Q: What chemical problem does this site on octopus globin pose?

A: A binder must cover greasy helical surfaces while accommodating the lysines, asparagines and histidines among them. Structures and effects here all come from computer prediction, not measurement.

Q: These are the sequences.

Target: MPAKDEEDVDPATGLMVKEKAAIVESWKYVLPNQKVESIAFFEKLFTTYPQYIDYFPKFKGKQLAEMKEMGSFVLHAKSVFTALTAIVNNLDNADYLVKLLLKTGKDHKMRGVPKQAFRNLALVFMDFMEERLGSNFTPLAKSSWEKALAVVVDVCHKGMTDE

Starting 73-residue minibinder: MKFNFFSREFRIAMFRQFLELLRELAEASGSRRLERIYRKYSRRPGIDDLDELQIVLFEFFSRDFYFFFFPPR

Backbone model:
Amino acid sequence: MPAKDEEDVDPATGLMVKEKAAIVESWKYVLPNQKVESIAFFEKLFTTYPQYIDYFPKFKGKQLAEMKEMGSFVLHAKSVFTALTAIVNNLDNADYLVKLLLKTGKDHKMRGVPKQAFRNLALVFMDFMEERLGSNFTPLAKSSWEKALAVVVDVCHKGMTDE
Amino acid sequence: MKFNFFSREFRIAMFRQFLELLRELAEASGSRRLERIYRKYSRRPGIDDLDELQIVLFEFFSRDFYFFFFPPR
């Protein structure tokens, strides 16, 4: 079997076939426990960047312990991780990903979210994955997610600056 | 030619998790749009039309997917 096929690069994303596979394999550790993992992610995000709480009127002035018990917090966290699952499931579908991410950027601009928030989310996500997966977050998975998140951030930023 | 990186069983599990989320979102928001989407797909025993599911996911997340999600109105 030629190893060459695993190293084929998708020109739309810059991801090799083996990098897409590594992303999918790593996500298999998250998806079965999506509720727990998505809550843990948003705990880490709001602990690291507490100023981002202010974009959520329902969460303003609340402690994290209180937020975690709110149905709207849990539902939001699960929604974001469901969207991430859709991204992971469509790494071979650049048309889908580009449309989704351009719209995501536009919607966040309309809410006054700065471009830096997407970069900061990507950093928190990498820390979260390393913490939650431990040794299952292999060097290949880590570098692959870094590439994928760079594309996500770039396309979201384009959606924020389109005419 | 697209690669299928997930087993059929794993993709059925993803579909079921999406349906549960749709139900919760429809209940929390009162959204008739989300309720209609949920009813359309809840009658399926599993995912038999993954291309259609991907279209539904695109439409849903292109409207409501944000880094700082809020529930639909």

Mutations are in the binder, and the residues they touch are the target's. What about Y to R at position 66, F to A at 67 and F to Y at 69?

A: In the binder's tail loop, Y66 lies against D107, H108 and R111, F67's backbone hydrogen-bonds to H108, and F69 grazes F56 and H76. Predicted affinity is about unchanged. The pose shifts, and Y69's new hydrogen bonds to the S72 and H76 backbones may offset contacts lost at 66 and 67. The start remains the baseline.

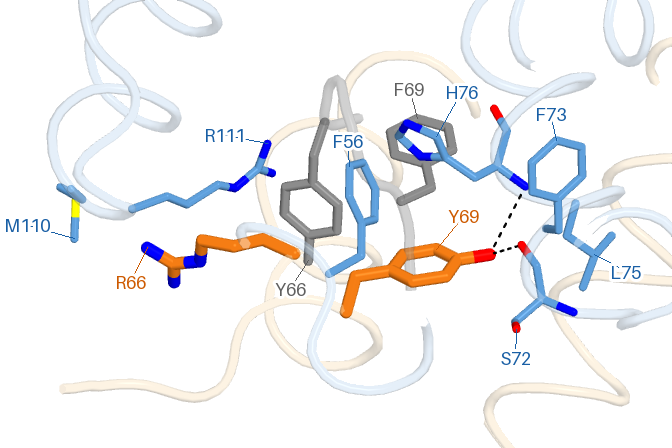
Binder positions 66 (Y to R) and 69 (F to Y) near target F56, H76 and R111, with old side chains gray, new ones orange and target residues blue. Here and below, any dashes link polar atoms that lie close in one sampled model; the discussion ignores those that don't recur across predictions.

Q: And E to K at position 24, L to F at 57 and R to G at 63?

A: E24, in helix 1, forms a salt bridge with K78; in helix 3, L57 brushes A86 and Y96, and R63 brushes K103. This design is predicted to bind far more weakly. No reliable pose emerges. Lysine facing lysine is a plausible cause, though glycine could also loosen helix 3.

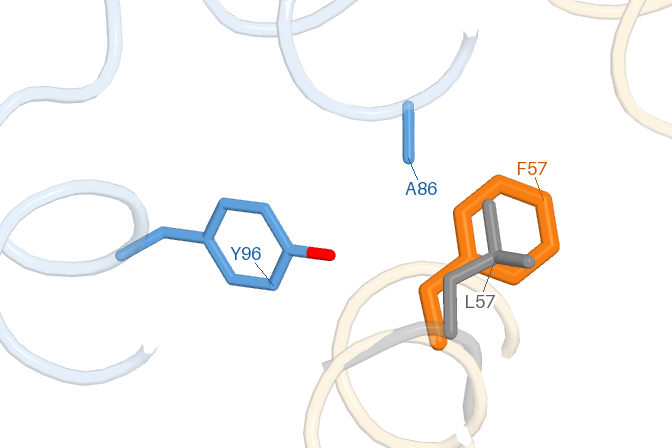
L to F at position 57, near target A86 and Y96.

Q: F to I at position 61, F to V at 67 and F to Y at 68?

A: F61 covers T82, A83 and A86, F67 bonds to H108, and F68 meets F56. Predicted binding holds level. In a shifted pose, I61 meets S79 while V67 and Y68 lack steady partners, suggesting those original contacts are dispensable here.

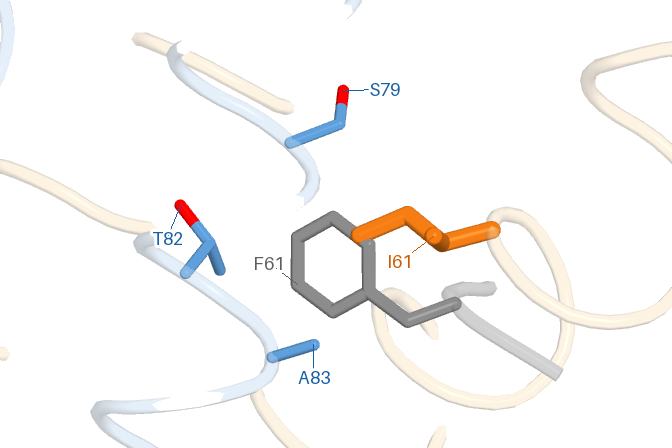
F to I at position 61, with target S79, T82 and A83.

Q: L to F at position 57, F to I at 69 and F to E at 70?

A: L57 and F69 make only glancing contacts; F70 rests on R111 and bonds to H76 through its backbone. No real change is expected. F57 reaches T82 and A83, I69 takes R111, and E70 meets F56 and K58, so the tail seems to trade partners easily.

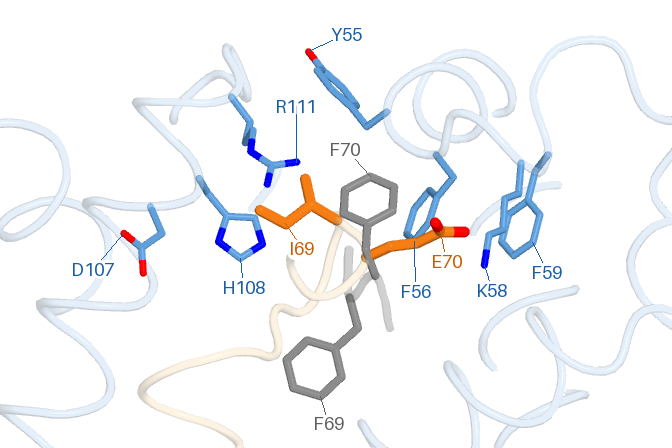
Positions 69 (F to I) and 70 (F to E), with target F56, K58 and R111.

Q: Q to E at position 54, L to F at 57 and F to Y at 69?

A: Q54, in helix 3, skims N89, N90, N93 and Y96; the other two also touch lightly. Predicted affinity stays similar. E54 disengages, F57 meets T82 and A86, and Y69 bonds to D107's backbone. Losses elsewhere perhaps cancel the gains.

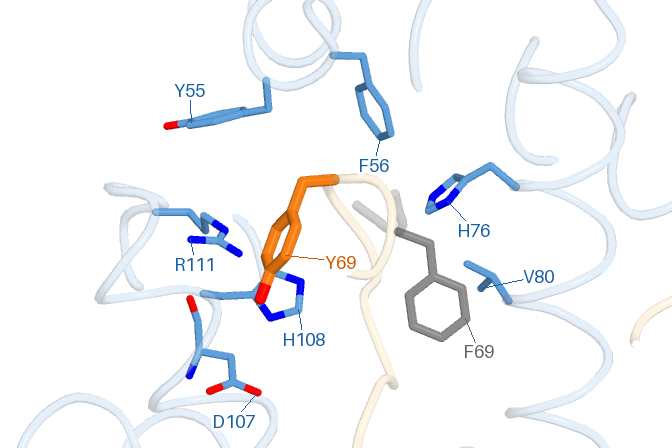
F to Y at position 69, near target D107, H108 and R111.

Q: A to I at position 13?

A: A13, in helix 1, has no lasting partner. The mutation is expected to help. I13 just reaches L31 and P32, and binder Q17 settles against Q34. The larger hydrophobic side chain probably extends coverage of this patch. This becomes the baseline.

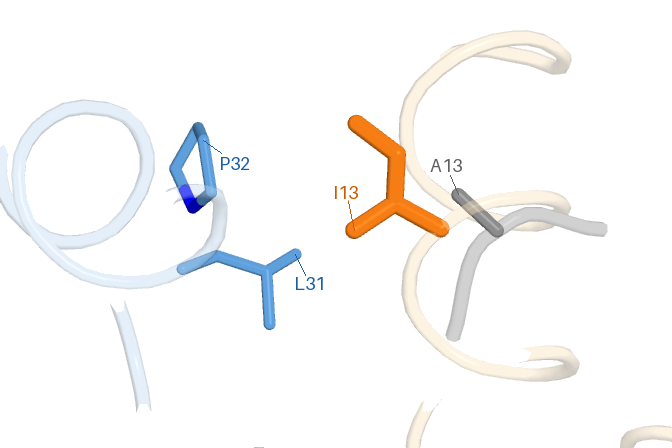
A to I at position 13, beside target L31 and P32.

Q: K to H at position 2 and F to Y at 61?

A: K2, in the opening loop, grazes N90 and N93, and F61 now only skims S79. The predicted effect is negligible. H2 is unengaged, and Y61's packing on T82 and A83 apparently adds little.

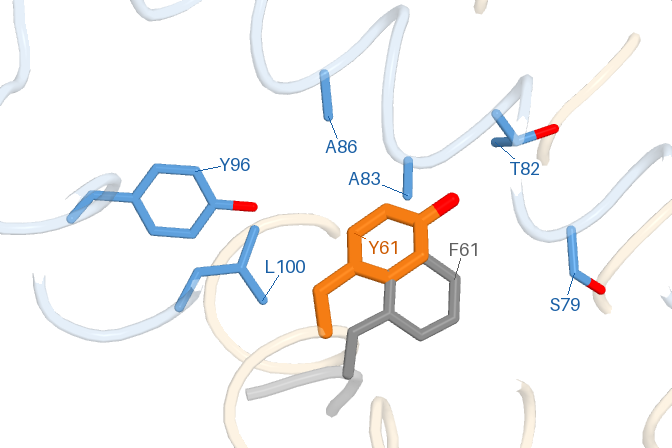
F to Y at position 61, near target T82 and A83.

Q: L to A at position 21, F to W at 61 and R to I at 73?

A: L21, in helix 1, sits on S79 and T82, F61 skims S79, and terminal R73 brushes P57 and R111. Predicted affinity is much lower, with no dependable pose. Alanine may leave a gap, or tryptophan may crowd the interface; their effects cannot be separated.

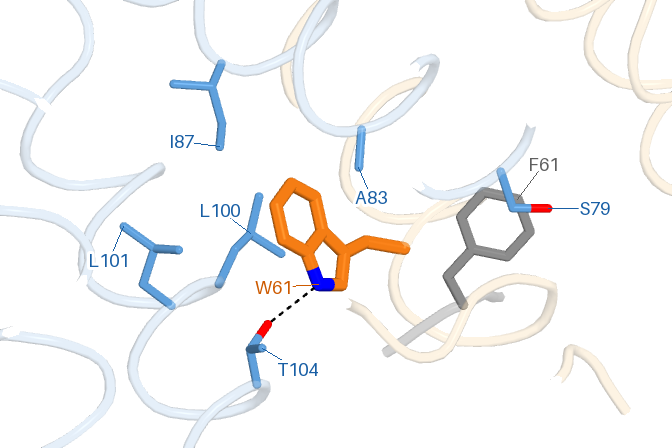
F to W at position 61, with target S79, A83 and L100.

Q: F to Y at position 5 and F to Q at 69?

A: F5 covers K20, V24, L91 and D92, its backbone bonding to N89; F69 now lies on F118 and L121. Binding is expected to stay much the same. Y5 hydrogen-bonds to D92 and Q69 largely withdraws, but binder F67 takes over F118 and L121, possibly compensating.

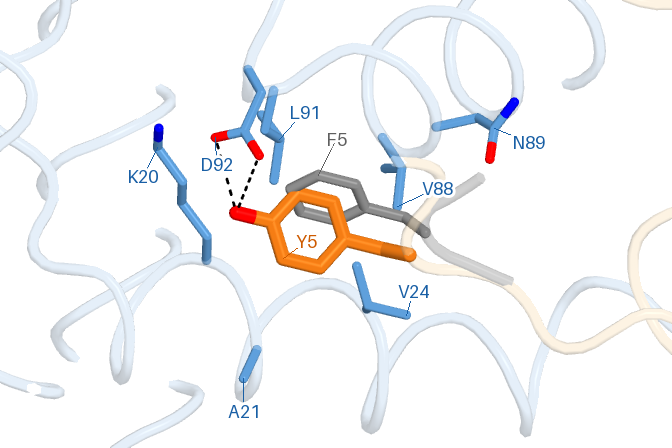
F to Y at position 5, near target K20, V24 and D92.

Q: F to L at position 5, Q to N at 17, F to M at 61 and P to G at 71?

A: F5 and F61 sit as before, Q17 meets Q34 and bonds to L31's backbone, and P71 touches F56 and H76. Together these are predicted to improve binding. L5 keeps V24, L91 and D92, N17 preserves its contacts, M61 packs against S79, and G71 touches little. Binder F6 gains W27 and L31, and F18 gains T85, so better seating of neighbors may explain it. All four carry forward.

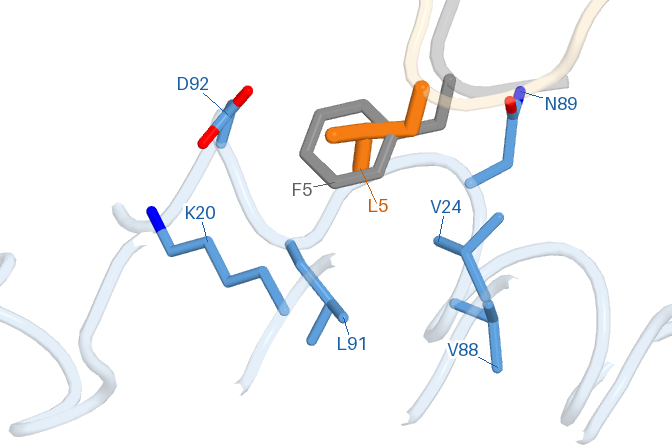
F to L at position 5, with target V24, L91 and D92.

Q: M to S at position 1, F to I at 58 and F to L at 70?

A: M1 is free, F58 in helix 3 covers A83, A86 and L100, and F70 meets H108 and R111. Predicted affinity is higher. S1 stays free, I58 keeps the same partners, and L70 adds D107. Smaller hydrophobic side chains may fit more snugly, though none is tested alone. This is the new baseline.

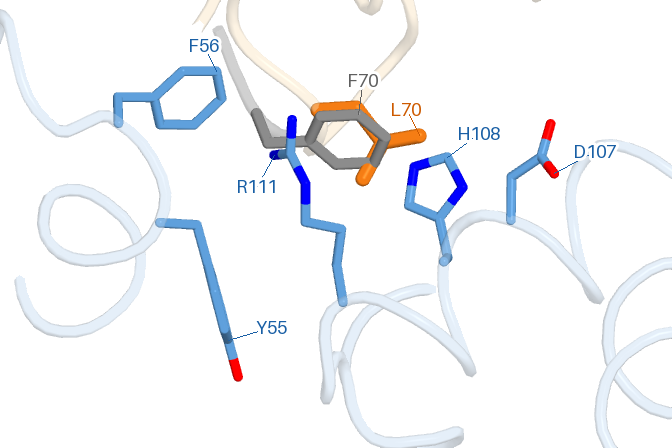
F to L at position 70, against target D107, H108 and R111.

Q: F to L at position 6, F to L at 65, F to W at 69 and L to F at 70?

A: F6 spans V24, W27, K28, L31, V88 and N89, and F65 touches R111. F69 nestles among Y52, H108, V113, A117 and L121, while L70 covers D107, H108 and R111. The set is expected to hurt badly. L6 keeps only V24 and N89, L65 detaches, W69 moves to V80, and F70 shifts toward F56 and V113. Lost packing at both ends is the likely cost.

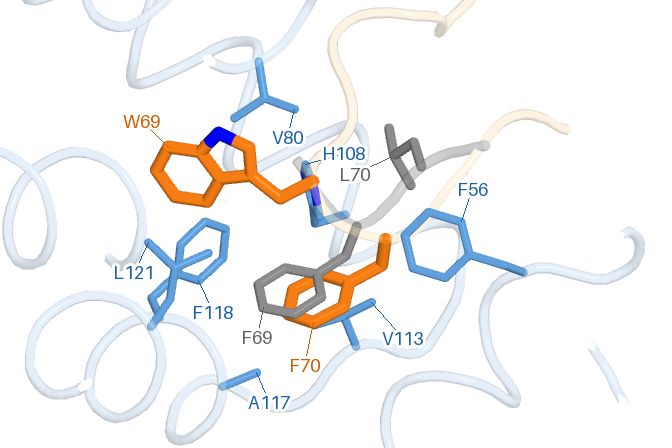
Positions 69 (F to W) and 70 (L to F), with target F56, V80 and V113.

Q: K to L at position 2 and F to Y at 6?

A: K2 has no steady partner, and F6 spans the patch around V24 and N89. The design is predicted to bind more tightly. L2 packs against V24, N89 and D92 and pairs backbones with N89, while Y6 also hydrogen-bonds to N89. Together they probably pin down the opening loop. Both join the baseline.

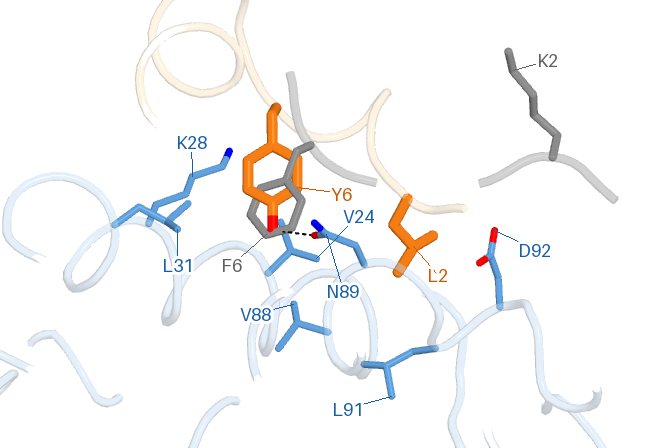
Positions 2 (K to L) and 6 (F to Y), around target V24, N89 and D92.

Q: M to Y at position 14 and S to W at 62?

A: M14, in helix 1, rests on L31; S62, in helix 3, hydrogen-bonds to K103. Predicted affinity falls sharply. Y14 moves to T85, and W62 lies across K99, L100 and K103 without those bonds. Added bulk may unseat the helices.

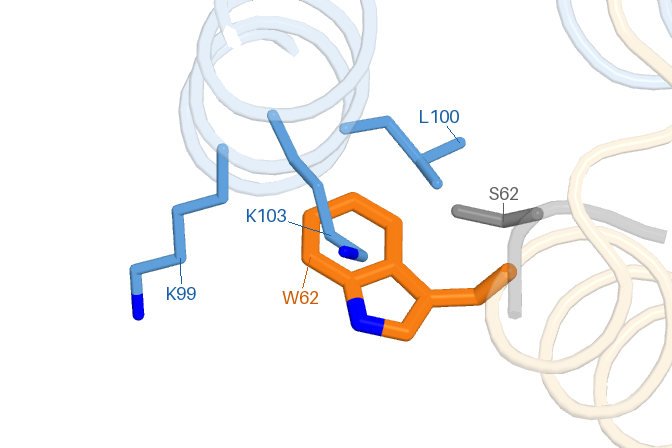
S to W at position 62, against target K99, L100 and K103.

Q: S to V at position 62 and F to M at 68?

A: S62 bonds to K103, and F68 packs among V80, T104 and H108. These are predicted to impair binding. V62 touches K103 without bonding, and M68 gives up V80 and T104. Either loss could be responsible.

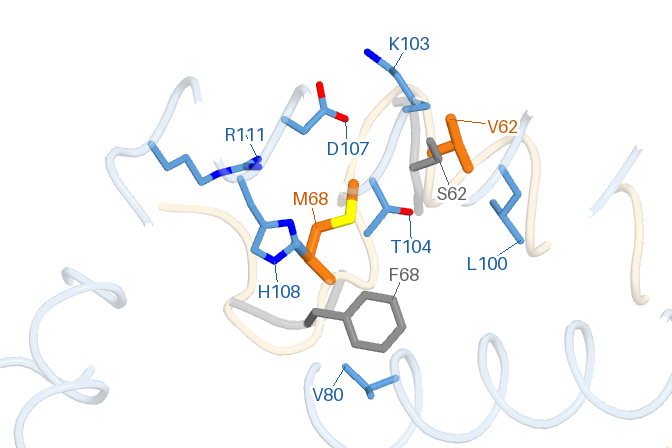
Positions 62 (S to V) and 68 (F to M), near target V80, K103 and H108.

Q: A to Y at position 28?

A: Binder A28, in helix 1, grazes L75. The mutation is expected to hurt. Y28 packs on S72 and L75, but the distant opening loop loses contacts with N89, including Y6's hydrogen bond. The ring may tilt the binder.

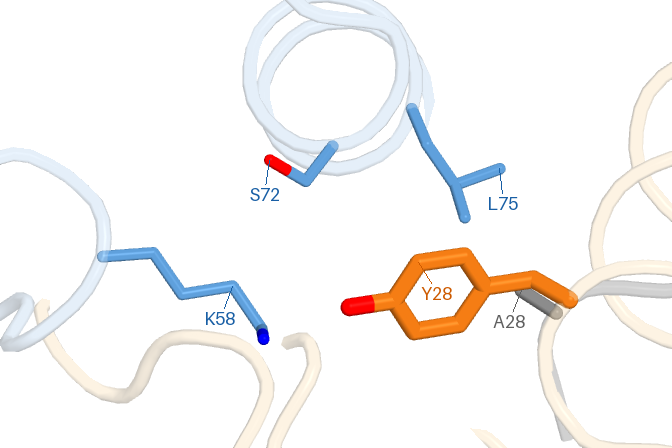
A to Y at position 28, beside target S72 and L75.

Q: L to F at position 5, Y to F at 6, Q to E at 54 and L to F at 70?

A: L5 touches A21, V24 and K28, Y6 and Q54 both bond to N89, and L70 covers D107, H108 and R111. Predicted affinity is lower. F5 and F6 pack broadly and E54 bonds to N89 and N90, but F70 retains only H108. The opening loop loses hydrogen bonds to N89 and D92, probably part of the cost.

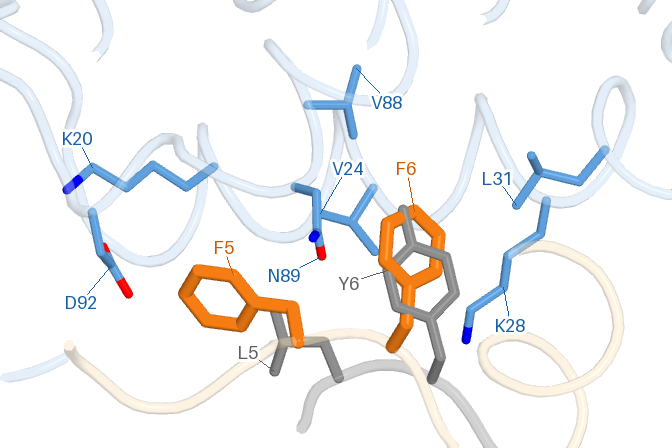
Positions 5 (L to F) and 6 (Y to F), with target V24, N89 and D92.

Q: A to Y at position 28, F to G at 67 and F to S at 68?

A: A28 grazes L75, F67 covers A83, L100 and T104, and F68 covers V80, T104 and H108. Weaker binding is predicted. Y28 bonds to K58, while G67 and S68 surrender the rings' packing. That may matter, although Y28 alone is already expected to hurt.

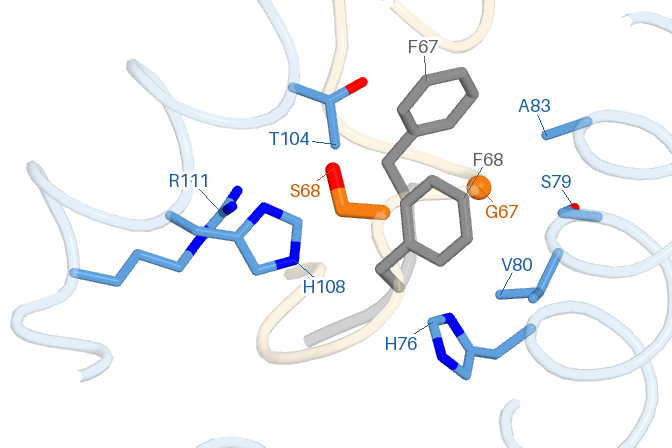
Positions 67 (F to G) and 68 (F to S), near target V80, A83 and T104.

Q: Q to D at position 54?

A: Q54 rests on A86 and hydrogen-bonds to N89. This is predicted to impair binding severely. D54 loses steady contact, and binder F18 leaves T82 and T85. Since glutamate can make the bond in a related design, aspartate's shorter reach is the likelier problem than charge alone.

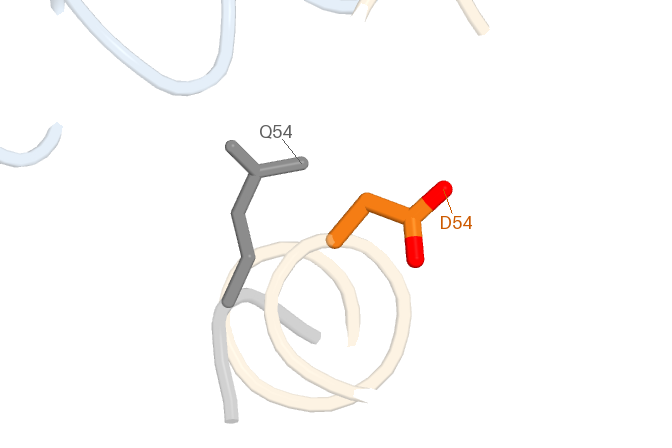
Q to D at position 54, with no target residue close enough to draw.

Q: Which design is best overall?

A: The baseline that gained L2 and Y6, with a confidently modelled interface and much higher predicted affinity than the start: SLFNLYSREFRIIMFRNFLELLRELAEASGSRRLERIYRKYSRRPGIDDLDELQIVLIEFMSRDFYFFFLGPR

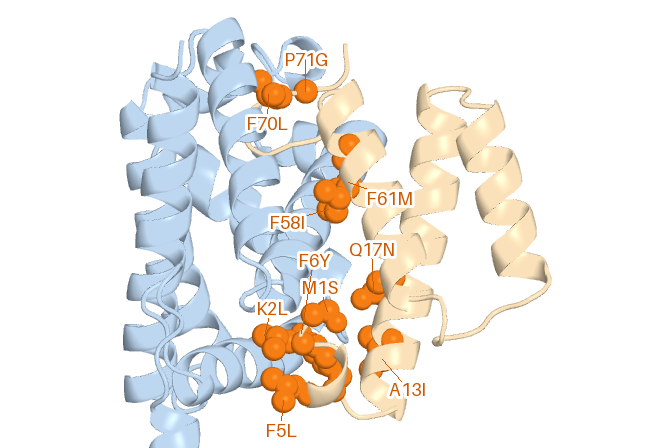
The final complex, target pale blue and binder pale orange, with side chains that differ from the start as orange spheres.

Q: What does this target want from a binder?

A: The predictions favor an opening loop with leucines at 2 and 5 and tyrosine at 6, covering target V24 and hydrogen-bonding to N89. Along the helices they favor hydrophobic I13 and M14 at target L31, L21 at S79 and T82, and I58 and M61 around A83. Polar partners matter too: acidic E24 for target K78, Q54 long enough to reach N89, and small S62 for K103. The tail tolerates substitutions early on, but the final pose favors phenylalanines at 67 to 69 and leucine at 70, around target H108.

They argue most clearly against tyrosine at 28 and aspartate at 54. Combined mutations also caution against lysine at 24, alanine at 21, a larger ring at 69, and bulk at 14 or 62.